A tryptophan, its broad ring projecting from a strand, is the landmark of this site on a TIGR03667 family PPOX class F420-dependent oxidoreductase from unclassified Chloroflexota.

The target sequence is: MSEKLEKRLQEEAICWLTTVRQDGLPQPTPVWFLWQEGIFLIYSQPHARKVRNIRANPRVAINLNSDEWSNEVAIFYGRASLDFQPTPAHQVEAYLAKYRQGVADLGITPEEMAGEYSTAIWVVPDFVREE

The starting binder is an antibody Fv: VH: QVQLVQSGAEVKKPGSSVKVSCKASGYNFGIHAINWVRQAPGQGLEWMGRIFAAIDFADYNGKFKGRVTITADKSTSTAYMELSSLRSEDTAVYYCARVPHRTNALAYWGQGTLVTVSS VL: DIVMTQTPLSLPVTPGEPASISCRSSKSPQKSKSRRRLYWYLQKPGQSPQLLIYQLSNRLSGVPDRFSGSGSGTDFTLKISRVEAEDVGVYYCAQSNYFSFTFGGGTKVEIK

Predicted starting complex, target first:
Amino acid sequence: MSEKLEKRLQEEAICWLTTVRQDGLPQPTPVWFLWQEGIFLIYSQPHARKVRNIRANPRVAINLNSDEWSNEVAIFYGRASLDFQPTPAHQVEAYLAKYRQGVADLGITPEEMAGEYSTAIWVVPDFVREE
Amino acid sequence: QVQLVQSGAEVKKPGSSVKVSCKASGYNFGIHAINWVRQAPGQGLEWMGRIFAAIDFADYNGKFKGRVTITADKSTSTAYMELSSLRSEDTAVYYCARVPHRTNALAYWGQGTLVTVSS
Amino acid sequence: DIVMTQTPLSLPVTPGEPASISCRSSKSPQKSKSRRRLYWYLQKPGQSPQLLIYQLSNRLSGVPDRFSGSGSGTDFTLKISRVEAEDVGVYYCAQSNYFSFTFGGGTKVEIK
């Protein structure tokens, strides 16, 4: 995994989490994420479609945005695990540091954000495509 | 203020098992992996595996897979490493260690637990 | 799997003189040198390993500036510009790929 990709994972605000419905329809959604120790940490509303999808099928993909010319492609394949009583997002120092401005832009407190996005999704990648 | 405190030294017979504990404090236990590293007398360091307690996910060095089991108890902020079918070459100091977010390096180490396997 | 080879195995030094420790990886830690997942540790007698250098060349807070790391590709070096008595111990290089850690065999630095 390149140095450029690692900087993108540290700095970019969103990635696309694709989950699969029970009927097989893939559903990409934009999410905030923290990349640390080789794993993605994502916070979600407990009843979100992506959470229901992961309960039925833990196989997921994550891709980053590309530039205008699609010169920067990064796709991660792996498995998701759910934690319904996680360490709250505002108590994860690195996550709060990354998204402090985003939380403020939403007009809510970090505590309010953590209360609403109270389910953690951990994605363990087992394969990475980088172009 | 991150602290990793390990259980005491053990003497074991060949063929038995040992379970070493590592109690963590000073951080949110579930969001950082606990790693296990061993060092045989006069030898170098050898990474054995790690656990993410929040999701009970353990990842192992293939050399030890099959004999090592790494677990955690979130309620006590304690990780465990169990090594089975002990042999004399498993005599070593066993360390738990943790990575800070920004370095991706094992920066916080327990004090080590000597396990002696002898008949 | 990655193998980390350190040289020399033993390095007797006179206090105040420089020391240099080499580490060679069987594979580049990063193809593009991303994060340069190369680390240096010191294990003093009777102690746990302590991190000195992370990501090739960054000193951990509290590590004296006489320690410096460098290198590229598969060849890496830790330098101590002026060895002090407190620097004795075994030095290890290490490599990480987010899934595992691989350590070198160690270099024992001792006062002659």

Binder residues carry HC or LC for heavy or light chain, and residues without either belong to the target. Numbering is sequential along each chain. Each step edits the parent sequence, the best design so far. All structures and binding effects are computed, and none has been tested by experiment.

## Step 1: LC Y98I

LC Y98, in CDR-L3, lies against M1, E6, W35, E37 and G38 and hydrogen bonds to E6. If LC Y98I were the only difference from the parent sequence, would binding remain the same?

No, it is predicted to decrease, and tyrosine stays. No reliable pose emerges, but isoleucine plausibly lacks the reach and hydroxyl to serve this partly acidic patch.

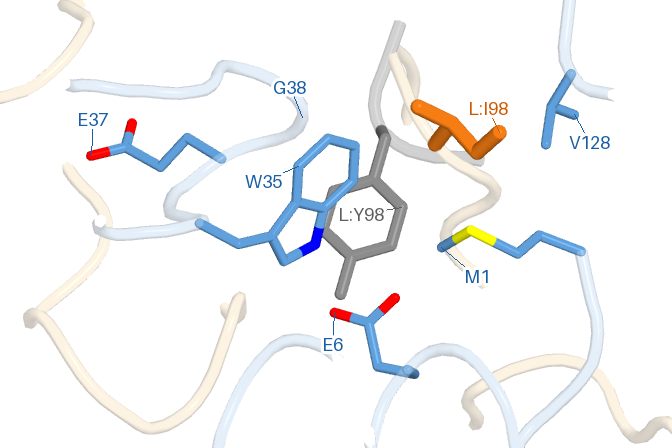
LC Y98I, with the old side chain gray, the new one orange, and target residues including M1, E6 and W35 blue. Only one of the repeated predictions is pictured each time, with dashes for its possible hydrogen bonds; the discussion ignores those that don't recur across predictions.

## Step 2: HC I55L

HC I55, in CDR-H2, rests on S81 and the landmark tryptophan, W122. What consequence does HC I55L have for binding?

Predicted binding becomes much weaker, so the edit is dropped. The new contacts are uncertain. Leucine is similarly hydrophobic but branches farther from the backbone, which suggests a problem of shape.

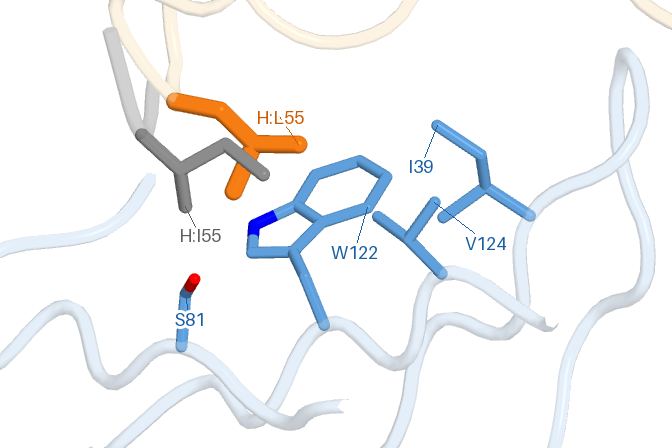
HC I55L beside target I39, S81, W122 and V124.

## Step 3: LC Y98R

LC Y98R puts a positive charge in place of the tyrosine bonded to acidic E6. Does this favour binding or disfavour it?

The prediction disfavours it, and tyrosine stays again. The complex cannot be placed with confidence. Since both a hydrophobic and a charged replacement fall short, the flat ring with its hydroxyl may be what suits this spot.

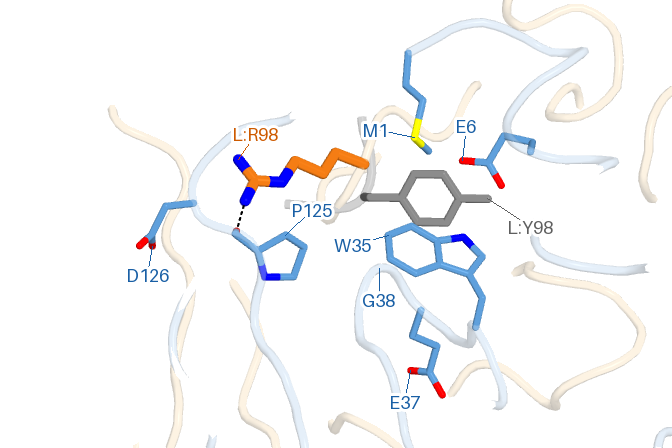
LC Y98R with target M1, E6, W35, E37 and G38.

## Step 4: LC S34L

LC S34, in CDR-L1, only grazes M1 and E6. Does LC S34L give better affinity than the parent sequence has?

No, predicted affinity is about equal, and serine is kept. Leucine finds no lasting contact, so its added hydrophobic surface probably has nothing to cover.

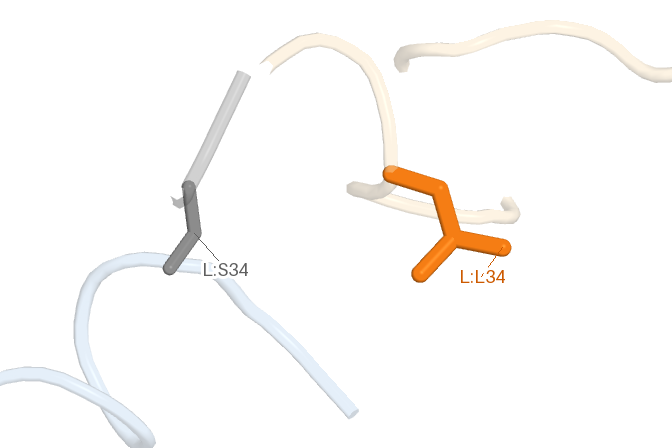
LC S34L, with the old binder laid onto the new pose and no target residue near enough to draw.

## Step 5: HC I31Y

HC I31, in CDR-H1, sits against T87, V92 and W122 while its backbone hydrogen bonds to Q36. With HC I31Y as the only difference, would binding remain the same?

No, it is predicted to increase, and the edit joins the parent sequence. Tyrosine keeps those contacts, reaches L41 and hydrogen bonds to the backbone of T87. It seems to fill a hydrophobic recess more fully while anchoring its polar tip.

The neighbours adjust too. HC F52 gains W122 and HC I55 gains I39, while HC H32 loses its bond to E37. HC N28 trades packing on T87 and a bond to the Q91 backbone for a hydrogen bond to T87.

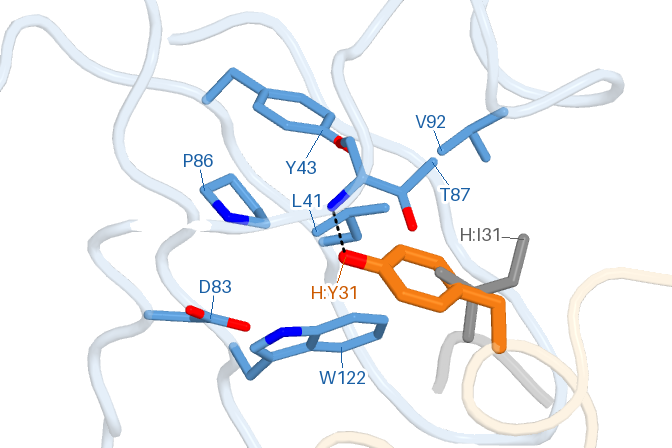
HC I31Y among target L41, T87, V92 and W122.

## Step 6: LC F99Y

LC F99, in CDR-L3, makes only glancing contact with E37. What does adding a hydroxyl through LC F99Y do to binding?

Modelled binding becomes stronger, and the edit is carried forward. Tyrosine hydrogen bonds to E6, W35 and the backbone of G38, and lies against W35, E37 and G38, while LC Y98 gives up W35. A hydroxyl can both donate and accept hydrogen bonds, which probably lets it seat the ring among these polar groups.

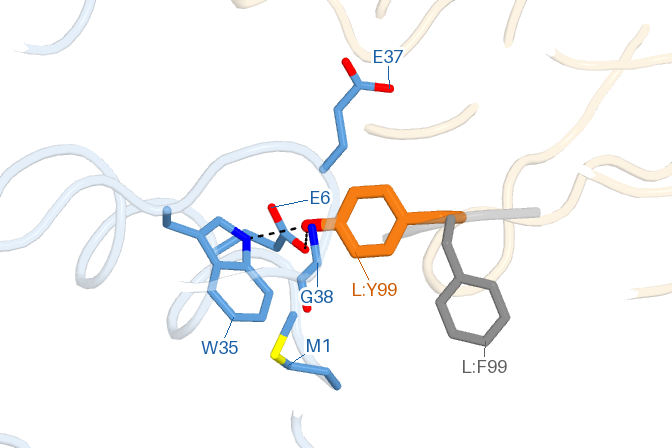
LC F99Y with target E6, W35, E37 and G38.

## Step 7: HC H101Y

HC H101, in CDR-H3, leans on A94. Does the larger ring of HC H101Y favour binding or disfavour it?

Neither, the prediction suggests, so the parent sequence stands. Tyrosine still meets only A94, and a new hydrogen bond from LC S34 to E3 brings no evident benefit.

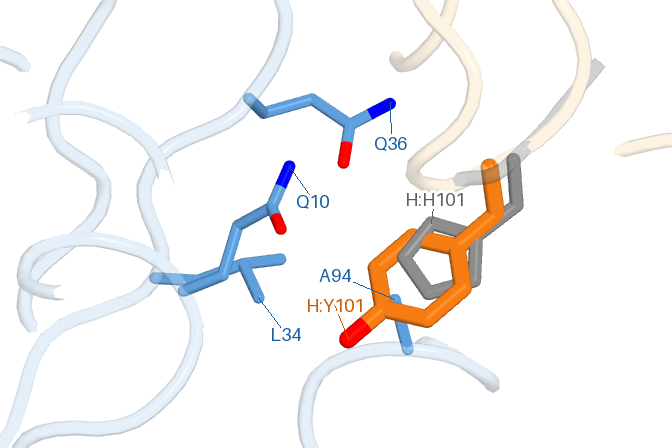
HC H101Y near target Q10, L34, Q36 and A94.

## Step 8: LC K31D

LC K31, in CDR-L1, has no stable partner on the target. Does reversing its charge with LC K31D improve affinity?

No, computed affinity is about equal, and the edit is set aside. Aspartate also stays clear of the target. Elsewhere HC R102 gains contact with Q10 and LC R36 loses a salt bridge to E3, changes that may offset each other.

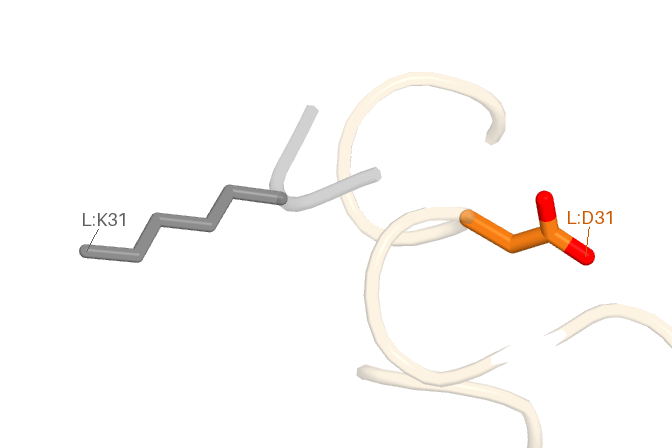
LC K31D, with the old binder overlaid on the new pose and no target residue within drawing range.

## Step 9: HC F52L

HC F52, in CDR-H2, spans Q36, I39 and W122. If HC F52L were the only change, would binding remain the same?

No, it is expected to decrease, and phenylalanine stays. Leucine holds I39 and W122 but misses Q36. HC I55 also loses I39, and LC Y99 loses its bonds to E6 and W35, so the ring may help position both chains.

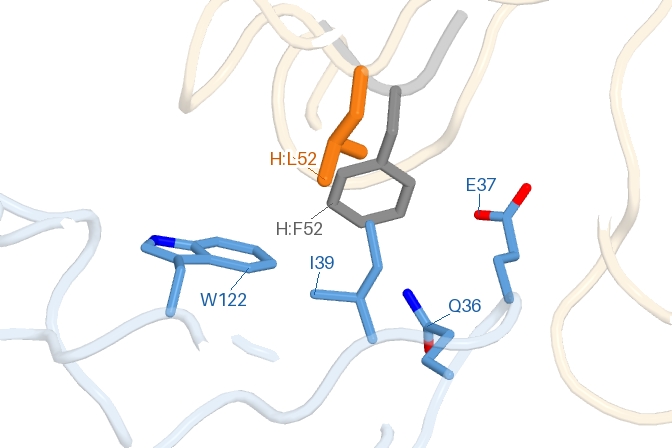
HC F52L against target Q36, E37, I39 and W122.

## Step 10: HC H101Y, LC K31D and LC R35N

HC H101 touches A94, LC K31 has no settled contact, and LC R35, also in CDR-L1, just brushes E3. What consequence do HC H101Y, LC K31D and LC R35N have together?

Predicted binding becomes stronger, and all three enter the parent sequence. HC Y101 now covers L34 as well as A94, and HC R102 rests on Q10 and hydrogen bonds to its backbone. LC D31 remains free, and LC N35 still only brushes E3.

A closer fit of CDR-H3 may explain the gain, but no single edit earns the credit: the first two change little alone, and the third is not tested separately.

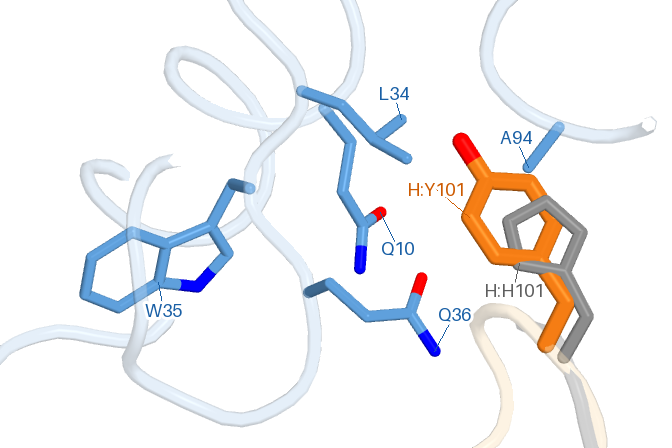
HC H101Y with target Q10, L34, W35, Q36 and A94.

## Step 11: HC I55P

HC I55 now lies against I39 and W122. Does HC I55P, which constrains the backbone, favour binding or disfavour it?

Neither, by the prediction, and isoleucine is retained. Proline keeps W122, while HC F57 picks up I39 and HC F52 gains E37. A compact residue appears tolerable here, perhaps because neighbours cover what it leaves open.

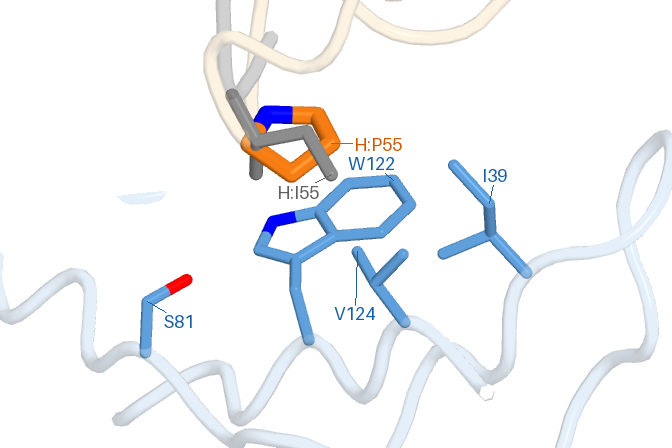
HC I55P beside target I39, S81, W122 and V124.

## Step 12: HC H32Y, HC A33G and HC F52L

In CDR-H1, HC H32 hydrogen bonds to Q36 and the backbone of HC A33 to E37, while HC F52 covers Q36, I39 and W122. Do HC H32Y, HC A33G and HC F52L give better affinity than the parent sequence has?

No, predicted affinity is far poorer, and none is kept. HC Y32 touches Q36 without the hydrogen bond, HC G33 keeps its backbone bond, and HC L52 misses Q36. LC Y98 gains G38, but LC Y99 loses its E6 bond and its hold on W35. This echoes HC F52L alone, and the other edits probably deepen the loss.

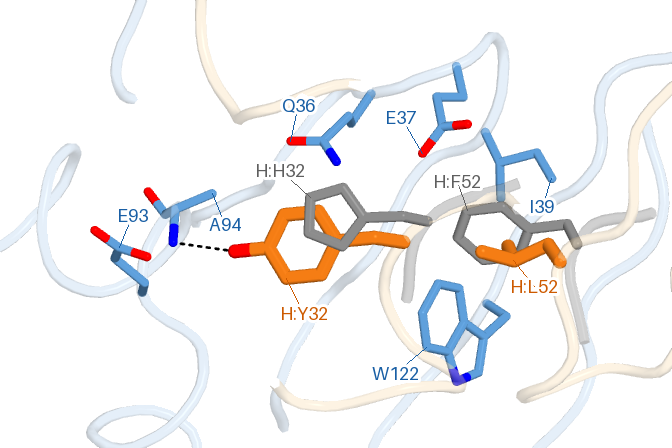
HC F52L and HC H32Y with target Q36, E37, I39, A94 and W122.

## Step 13: LC N97V

LC N97, in CDR-L3, makes no persistent contact with the target. Would binding remain the same with LC N97V alone?

Yes, it is predicted to stay about the same, and asparagine remains. LC Y99 gains contact with M1, but valine itself finds no partner, which likely explains the indifference.

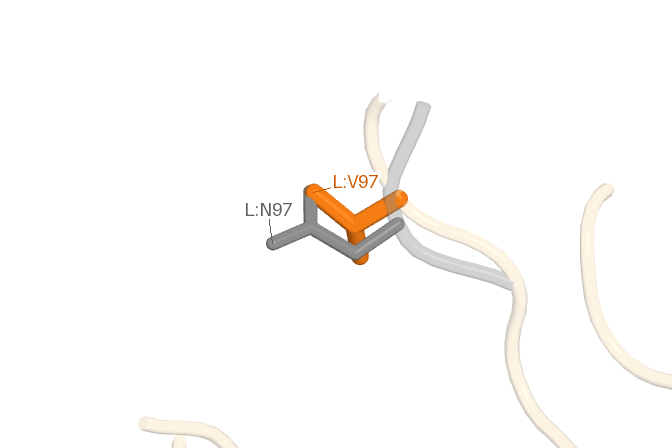
LC N97V, with no target residue close enough to show.

## Step 14: HC V99P

HC V99, in CDR-H3, presses against E37. What consequence does HC V99P have for binding?

Computed binding becomes much weaker, so valine stays. Proline still touches E37, and HC H32 and HC F52 gain contacts there. However, HC Y101 loses L34, LC R36 its salt bridge to E3, and LC Y99 its bond to E6. Proline's restricted backbone may reshape the loop and disturb the wider interface.

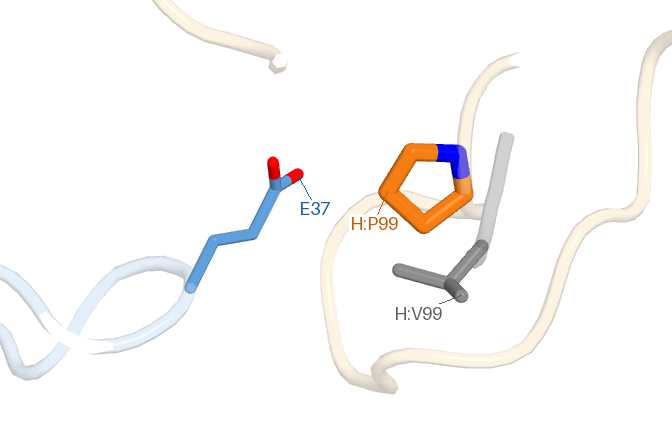
HC V99P next to target E37.

## Step 15: HC H32Y, HC I55P and HC V99P

HC H32 bonds to Q36, HC I55 meets I39 and W122, and HC V99 meets E37. Does combining HC H32Y, HC I55P and HC V99P favour binding or disfavour it?

The prediction strongly disfavours it, and the set is discarded. There is no dependable pose to inspect. HC V99P is the likeliest cause, since alone it is very costly whereas HC I55P is tolerated, though HC H32Y may contribute.

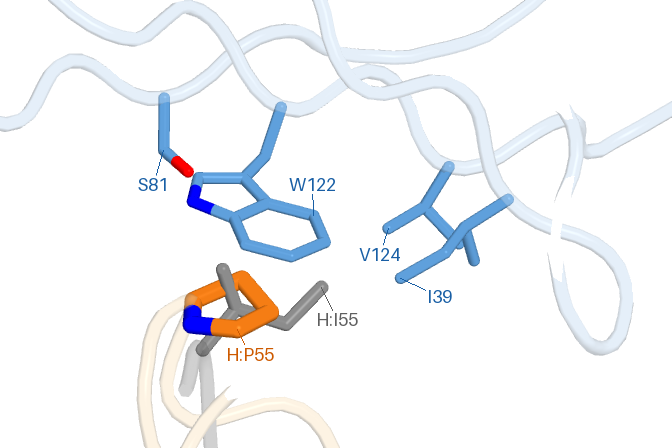
HC I55P with target I39, S81, W122 and V124.

## Step 16: HC Y31F, HC I55L and LC R36I

HC Y31 nestles among L41, T87, V92 and W122, bonding to Q36 and the T87 backbone. HC I55 touches I39 and W122, and LC R36, in CDR-L1, holds E3 through packing, a backbone hydrogen bond and a salt bridge. Do HC Y31F, HC I55L and LC R36I improve affinity?

No, expected affinity is far poorer, and the parent sequence stands. The pose is too uncertain to read. HC I55L is already very costly alone in the starting design, and removing a hydroxyl and a positive charge may add to that.

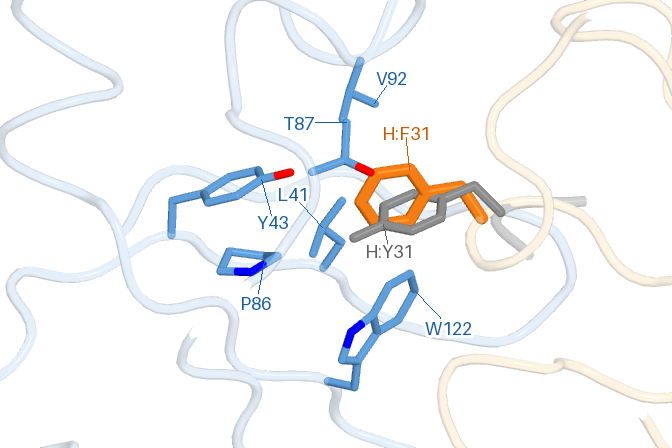
HC Y31F among target L41, T87, V92 and W122.

## What the target asks of a binder

The best design comes from step 10 and carries HC I31Y, HC H101Y, LC K31D, LC R35N and LC F99Y. It is predicted to bind far better than the start, with moderate confidence in the modelled interface.

Its sequence is: VH: QVQLVQSGAEVKKPGSSVKVSCKASGYNFGYHAINWVRQAPGQGLEWMGRIFAAIDFADYNGKFKGRVTITADKSTSTAYMELSSLRSEDTAVYYCARVPYRTNALAYWGQGTLVTVSS VL: DIVMTQTPLSLPVTPGEPASISCRSSKSPQDSKSNRRLYWYLQKPGQSPQLLIYQLSNRLSGVPDRFSGSGSGTDFTLKISRVEAEDVGVYYCAQSNYYSFTFGGGTKVEIK

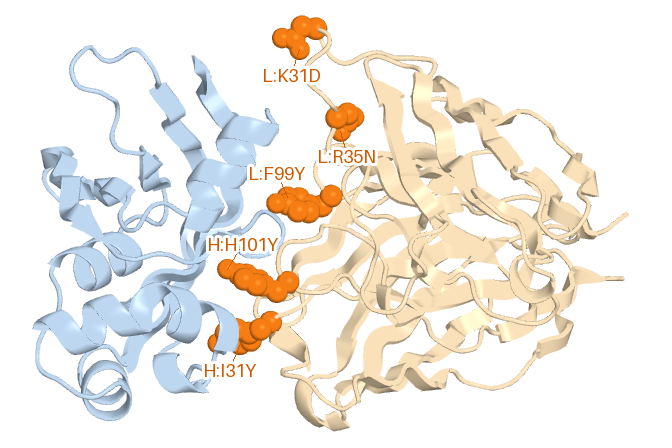
The whole final complex, with the target pale blue, the binder pale orange, and side chains that differ from the start as orange spheres.

The predictions most clearly favour tyrosine where a ring can pack and a hydroxyl can bond: at HC 31, against L41, T87, V92 and W122, and at LC 99, among E6, W35, E37 and G38. They also favour keeping the rings of HC F52, across Q36, I39 and W122, and of LC Y98, beside M1. HC 55 takes isoleucine or compact proline against W122.

Around this core, the favoured model has CDR-H1 hydrogen bonding to Q36 and E37, and the arginines LC R36 and LC R37 pairing with E3 and E6. HC Y101, over L34 and A94, shows a predicted benefit only as part of the set with LC D31 and LC N35.

The predictions argue against leucine at HC 52 or HC 55, proline in place of valine at HC 99, and isoleucine or arginine at LC 98. Single edits whose new side chains never reach the target are expected to change little.